# Mutations in a nanobody against a Cryptosporangium arvum crystallin domain protein

The target was the Streptomyces killer toxin-like beta/gamma crystallin domain-containing protein from Cryptosporangium arvum.

Target sequence: MSRKFHGGRNGMRKPTTVALTIVAMALAVLGWQSPALAVNEVACGTRTDLAKAWDVSGTHCYANAGAMSINLTNVTRLCAGNNVVSWTVWPTATSATQLRQNRWQCNYDVRFVKATRVSIS

Starting nanobody, numbered sequentially along the chain: QVQLQESGGGLVQAGGSLRLSCAASGTISRIYLMGWYRQAPGKERELVAGIFRGGSTYYADSVKSRFTISRDNAKNTVYLQMNSLKPEDTAVYYCAALYNNGNIRMYWGQGTQVTVSS

All structures and outcomes below reflect a computed view of the interface, not laboratory measurements.

## Tyrosine 58 to histidine and leucine 98 to methionine

The predicted affinity of the variant combining tyrosine 58 to histidine with leucine 98 to methionine sank far below that of its parent, the starting design. Tyr58 in the binder's CDR2 had rested against target Thr92 and Ala93, and Leu98 in CDR3 against target Pro91 and Phe112. The variant could not be placed reliably, and neither mutation could be blamed alone.

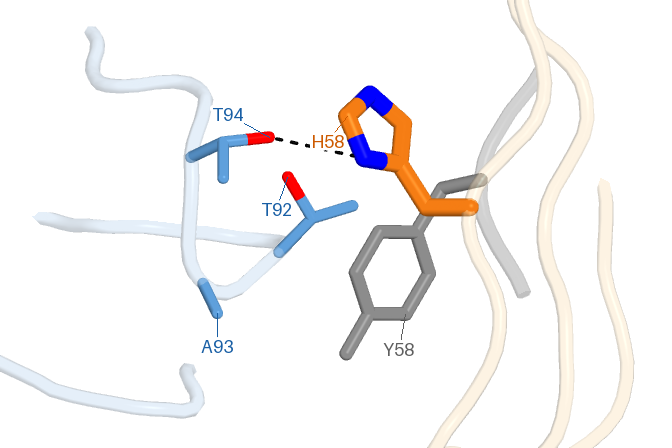
Tyrosine 58 to histidine beside target Thr92, Ala93 and Thr94, with the old side chain gray, the new one orange and target residues blue. Here and below, any dashes link polar atoms that lie close in one sampled model; the text counts only contacts that most of the models share.

## Leucine 33 to aspartate and tyrosine 58 to histidine

Leucine 33 to aspartate was evaluated together with tyrosine 58 to histidine, and the prediction was strongly unfavorable. Leu33 in CDR1 had only grazed target Pro91 and Thr92, and no dependable binding mode emerged after mutation. A charge beside proline may have been costly, but so may the histidine shared with the previous variant.

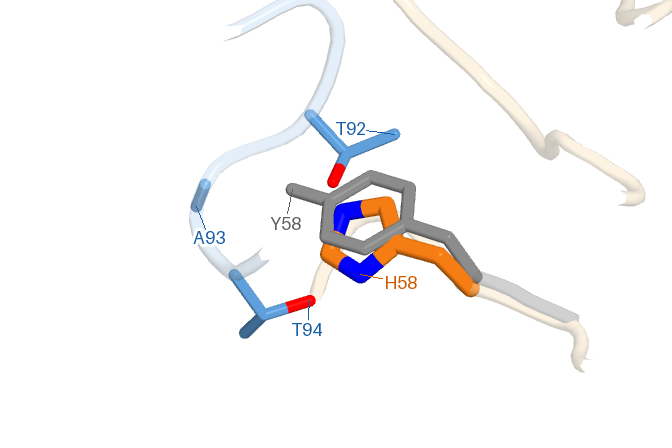
Tyrosine 58 to histidine, overlaid on the parent's pose, near target Thr92, Ala93 and Thr94.

## Tyrosine 58 to leucine and asparagine 103 to glutamine

When tyrosine 58 to leucine and asparagine 103 to glutamine were modelled, they appeared to impair binding severely. Asn103 in CDR3 had made only glancing contact with target Arg100 and Gln105, so losing the tyrosine ring against target Thr92 and Ala93 seemed the likelier cause. The variant's placement was too uncertain to confirm this.

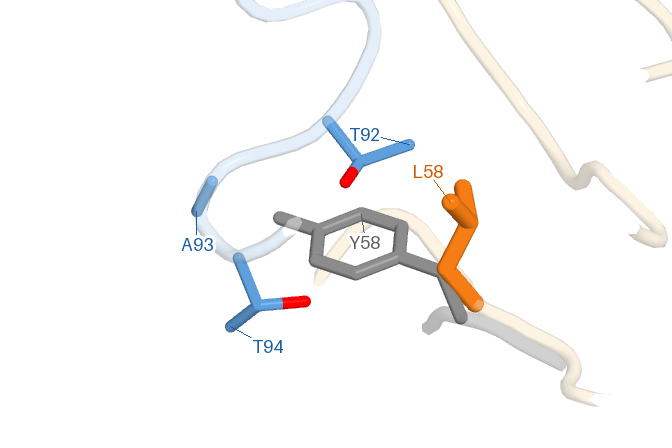
Tyrosine 58 to leucine beside target Thr92, Ala93 and Thr94.

## Isoleucine 104 to tyrosine and methionine 106 to arginine

With isoleucine 104 to tyrosine and methionine 106 to arginine, the modelled complex seemed far more loosely bound. In the parent's CDR3, Ile104 lay against target Thr97 and Leu99, and Met106 against target Val110 and Arg111. No reliable arrangement was found for the variant, perhaps because it brought a hydroxyl toward leucine and a positive charge toward arginine.

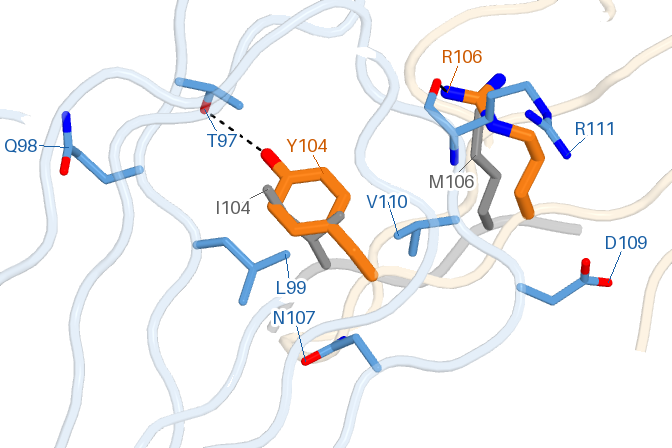
Isoleucine 104 to tyrosine and methionine 106 to arginine near target Thr97, Leu99, Val110 and Arg111.

## Isoleucine 104 to phenylalanine

Carrying isoleucine 104 to phenylalanine, the binder formed a stronger predicted interaction than its parent, still the starting design. Phe104 kept the contacts with target Thr97 and Leu99 and the backbone hydrogen bond to target Asn107, and also reached target Phe112. The larger ring plausibly covered more of this mostly nonpolar strand surface. Binder Leu33 and Glu44 also settled against target Pro91 and Val56, respectively. This variant became the parent.

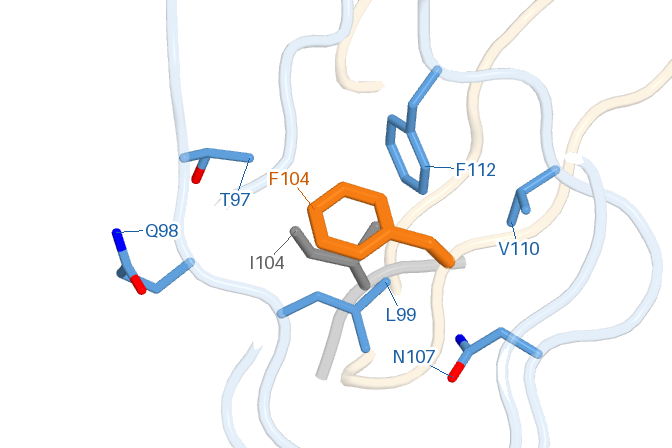
Isoleucine 104 to phenylalanine among target Thr97, Leu99, Asn107 and Phe112.

## Asparagine 100 to leucine

The computed affinity of the asparagine 100 to leucine variant fell below the parent's. Neither side chain at this CDR3 position touched the target consistently, so the contacts did not explain the loss.

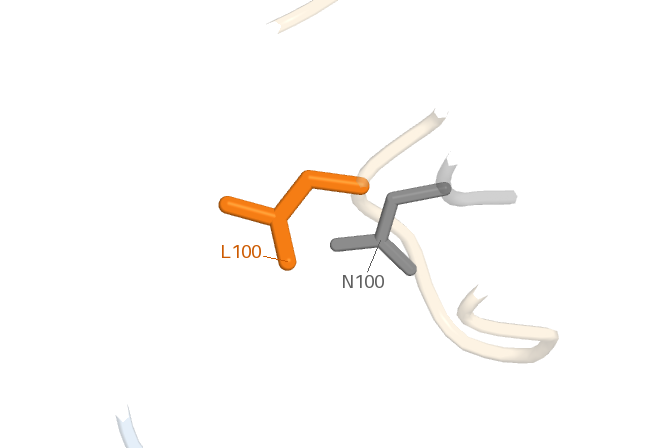
Asparagine 100 to leucine, with no target residue near enough to draw.

## Leucine 98 to tyrosine and arginine 105 to glutamine

Leucine 98 to tyrosine and arginine 105 to glutamine were assessed jointly, and the predicted effect was unfavorable. Tyr98 retained the packing against target Pro91 and Phe112 and added a hydrogen bond to the backbone of target Arg111. However, Gln105 in CDR3 lost the arginine's salt bridge to target Asp109, and binder Glu44 left target Val56. These losses may have outweighed the gains, which included binder Tyr32 meeting target Thr97.

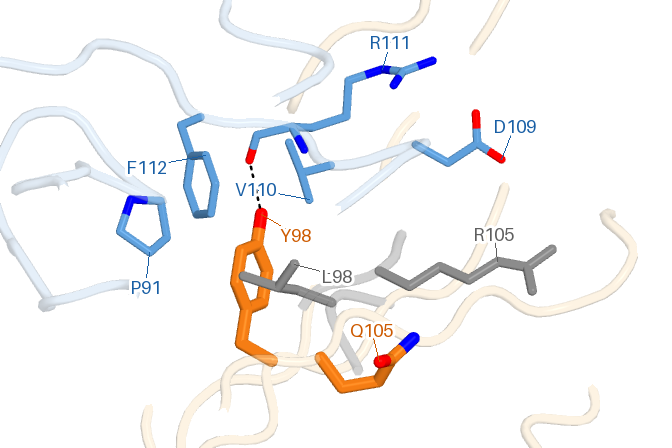
Leucine 98 to tyrosine and arginine 105 to glutamine near target Pro91, Asp109, Arg111 and Phe112.

## Asparagine 103 to aspartate

Modelled alone, asparagine 103 to aspartate appeared to impair binding. Asn103 had hydrogen-bonded to target Asn107, and Asp103 bonded to target Gln105 as well. The contacts therefore did not account for the decline, although removing water from a carboxylate can cost more than new hydrogen bonds repay.

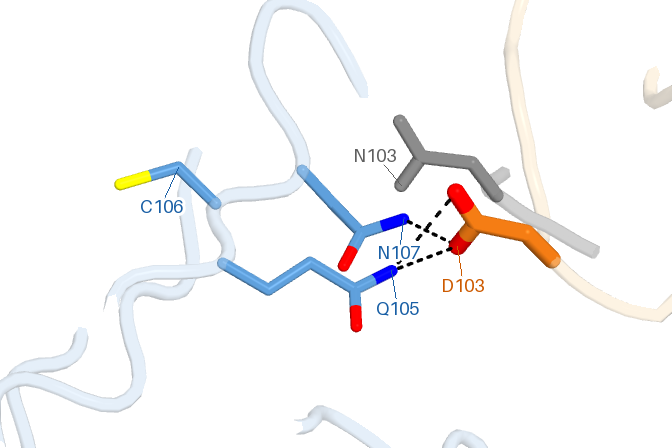
Asparagine 103 to aspartate beside target Gln105, Cys106 and Asn107.

## Tyrosine 32 to arginine

With tyrosine 32 to arginine, the predicted complex seemed much more loosely bound. Tyr32 in CDR1 had merely brushed target Pro91 and Thr97, yet the variant had no trustworthy pose. The ring may have supported the binder's loops, or a charge may have been unwelcome there.

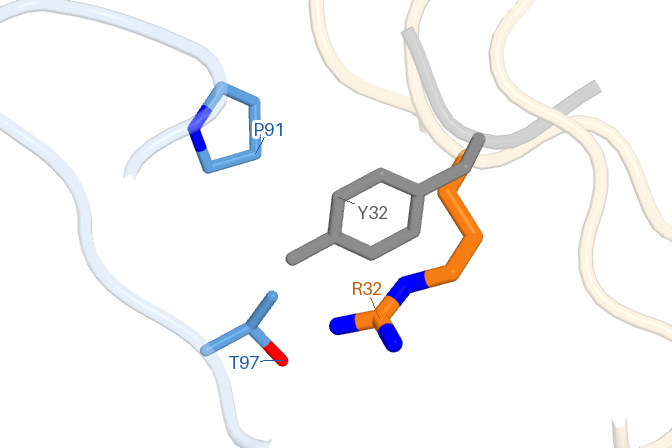
Tyrosine 32 to arginine near target Pro91 and Thr97.

## Tyrosine 32 to arginine and asparagine 103 to glutamate

Carrying tyrosine 32 to arginine and asparagine 103 to glutamate, the binder was expected to interact far more weakly than the parent. Glutamate replaced a hydrogen-bonding partner of target Asn107, and the pose was again unresolved. Because Arg32 had been very damaging alone, this revealed little about Glu103.

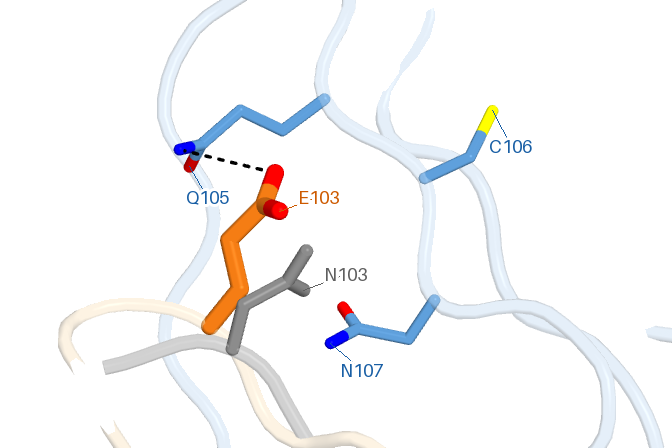
Asparagine 103 to glutamate near target Gln105, Cys106 and Asn107.

## Asparagine 103 to tyrosine

The predicted affinity of the asparagine 103 to tyrosine variant rose above the parent's. In place of the hydrogen bond to target Asn107, Tyr103 bonded to the backbone of target Cys106 and lay against both residues. Combining a polar tip with a broad packing surface probably explained the gain. This variant became the parent.

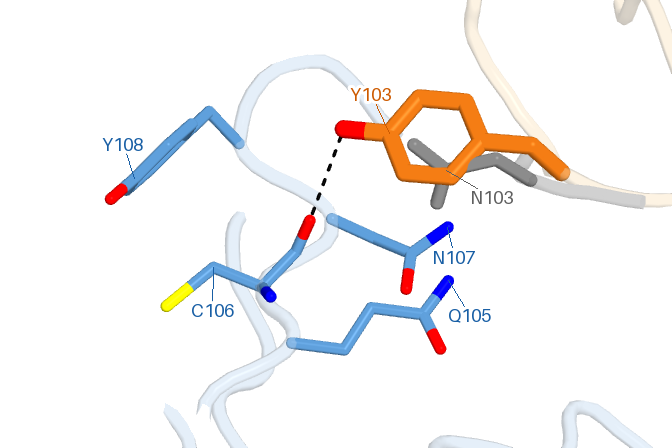
Asparagine 103 to tyrosine beside target Gln105, Cys106, Asn107 and Tyr108.

## Tyrosine 58 to aspartate, leucine 98 to methionine and tyrosine 103 to aspartate

Tyrosine 58 to aspartate, leucine 98 to methionine and tyrosine 103 to aspartate were evaluated together, and the prediction was favorable. Whereas Tyr58 had simply leaned on target Thr92 and Ala93, Asp58 fitted against target Thr92 and Thr94, hydrogen-bonding to both side chains and to the Thr94 backbone. A short carboxylate suits such a loop of hydroxyl and amide donors.

Met98 preserved the contacts with target Pro91 and Phe112. Asp103 gave up the tyrosine's contacts but bonded through its backbone to target Asn107. Binder Phe104 lost its own bond to that residue, and binder Glu44 lost a salt bridge to target Arg111. Asp58 was the most plausible source of improvement, though no variant isolated it. All three mutations were carried forward.

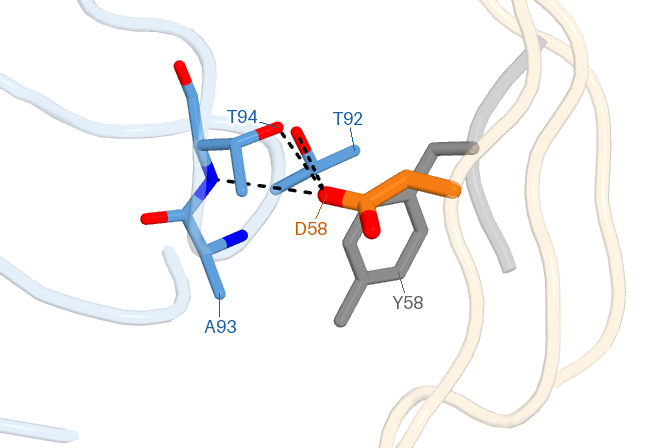
Tyrosine 58 to aspartate beside target Thr92, Ala93 and Thr94.

## Methionine 34 to valine and phenylalanine 104 to isoleucine

Modelled as a pair, methionine 34 to valine and phenylalanine 104 to isoleucine appeared to enhance binding. Position 34 in CDR1 made no lasting target contact before or after. Ile104 touched target Leu99 and Phe112, no longer reached Thr97, and restored the backbone hydrogen bond to Asn107.

Elsewhere, binder Glu44 regained its salt bridge to target Arg111 and binder Asn100 bonded to target Thr97, while binder Arg105 and Met106 lost their bonds to target Asp109. Since phenylalanine had earlier outperformed isoleucine, either the preference depended on the surrounding sequence or Val34 helped indirectly. Both mutations passed into the parent.

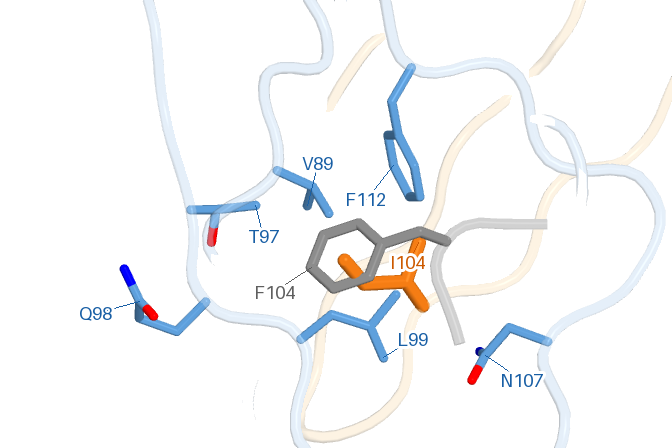
Phenylalanine 104 to isoleucine among target Thr97, Leu99, Asn107 and Phe112.

## Leucine 33 to tyrosine

With leucine 33 to tyrosine, the computed complex seemed far more loosely bound. Tyr33 met target Pro91 and Thr92 as leucine had, but binder Asn100, Asp103 and Ile104 lost contacts with target Thr97, Asn107 and Leu99, respectively. The bulkier ring may have displaced CDR3.

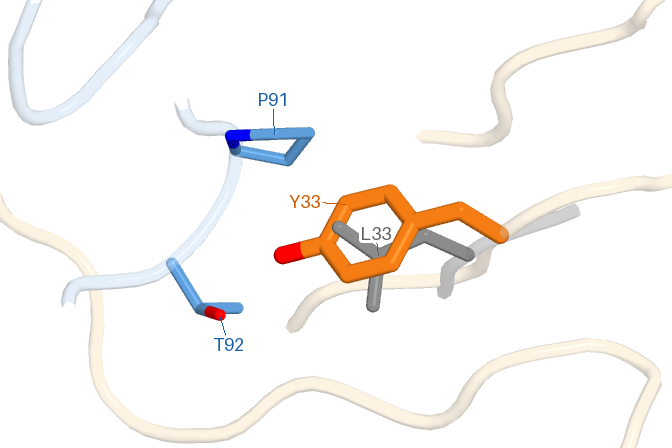
Leucine 33 to tyrosine beside target Pro91 and Thr92.

## Isoleucine 104 to arginine

Carrying isoleucine 104 to arginine, the binder formed a much weaker predicted interaction than the parent. It could not be positioned with confidence, probably because target Leu99 and Phe112, which had accommodated both isoleucine and phenylalanine, were poor neighbours for a buried charge.

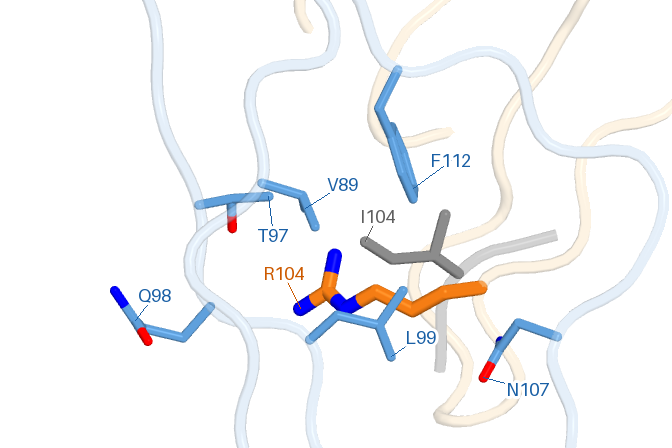
Isoleucine 104 to arginine near target Val89, Leu99, Asn107 and Phe112.

## Asparagine 100 to threonine

The expected affinity of the asparagine 100 to threonine variant dropped below the parent's. Asn100 had hydrogen-bonded to target Thr97, whereas Thr100 made no persistent contact. The shorter, branched side chain presumably could not span the gap.

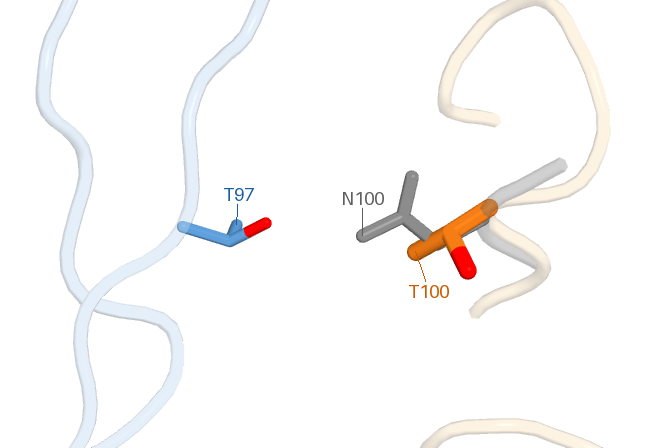
Asparagine 100 to threonine near target Thr97.

## Tyrosine 32 to phenylalanine, aspartate 58 to leucine and asparagine 100 to leucine

Tyrosine 32 to phenylalanine, aspartate 58 to leucine and asparagine 100 to leucine were assessed together, and the prediction was strongly unfavorable. No convincing pose emerged. Binder Tyr32 had only skimmed the target, but leucines could not reproduce the hydrogen bonds from Asp58 to target Thr92 and Thr94 or from Asn100 to target Thr97, which suggested a cause.

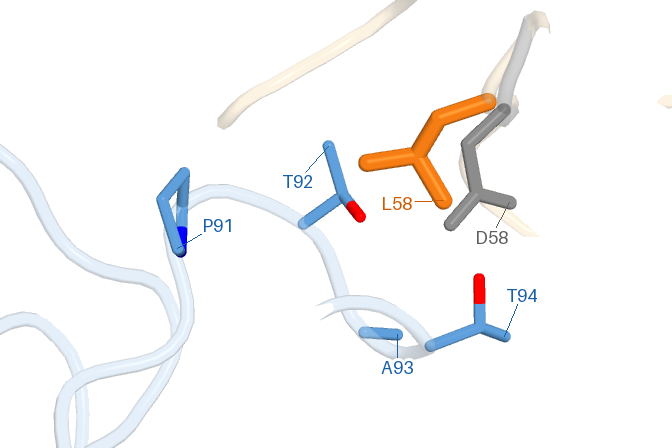
Aspartate 58 to leucine, overlaid on the parent's pose, near target Pro91, Thr92, Ala93 and Thr94.

## Phenylalanine 52 to arginine and aspartate 58 to phenylalanine

When modelled, phenylalanine 52 to arginine and aspartate 58 to phenylalanine appeared to impair binding greatly. In CDR2, Phe52 had covered target Thr92 and Ser95 while Asp58 hydrogen-bonded to the same loop. The variant's placement was uncertain, and either mutation could have disrupted that grip. The parent was retained.

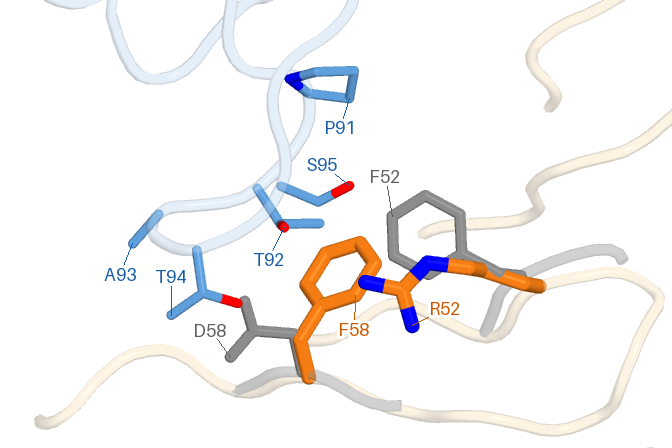
Phenylalanine 52 to arginine and aspartate 58 to phenylalanine, overlaid on the parent's pose, near target Pro91 through Ser95.

## The final design and what the predictions favored

The best design carried methionine 34 to valine, tyrosine 58 to aspartate, leucine 98 to methionine and asparagine 103 to aspartate, with position 104 back at isoleucine. It was predicted to bind far better than the starting nanobody, through a confidently modelled interface.

Final sequence: QVQLQESGGGLVQAGGSLRLSCAASGTISRIYLVGWYRQAPGKERELVAGIFRGGSTDYADSVKSRFTISRDNAKNTVYLQMNSLKPEDTAVYYCAAMYNNGDIRMYWGQGTQVTVSS

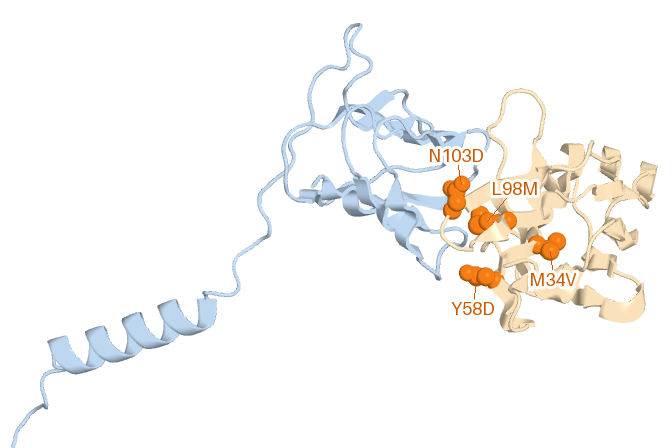
The final complex, with the target pale blue, the binder pale orange and side chains that differ from the start as orange spheres.

At the target loop from Pro91 to Ser95, the predictions favored binders with a moderately sized nonpolar Leu33, an aromatic Phe52 and a short hydrogen-bond acceptor, Asp58. Over target Leu99, Val110 and Phe112, they favored nonpolar CDR3 residues: leucine or methionine at 98, isoleucine or phenylalanine at 104, and methionine at 106. Binder Asn100 supplied a polar link to target Thr97, while framework Tyr37, Glu44 and Trp108 gathered around target Arg111. At binder position 103, tyrosine helped alone, whereas aspartate hurt alone and was retained only in combination.

The predictions argued against arginine at binder positions 32 and 104, tyrosine at 33, and leucine or threonine at 100. Histidine, leucine or phenylalanine at 58, aspartate at 33, and arginine at 52 or 106 also looked unfavorable, although each was tested only alongside other mutations.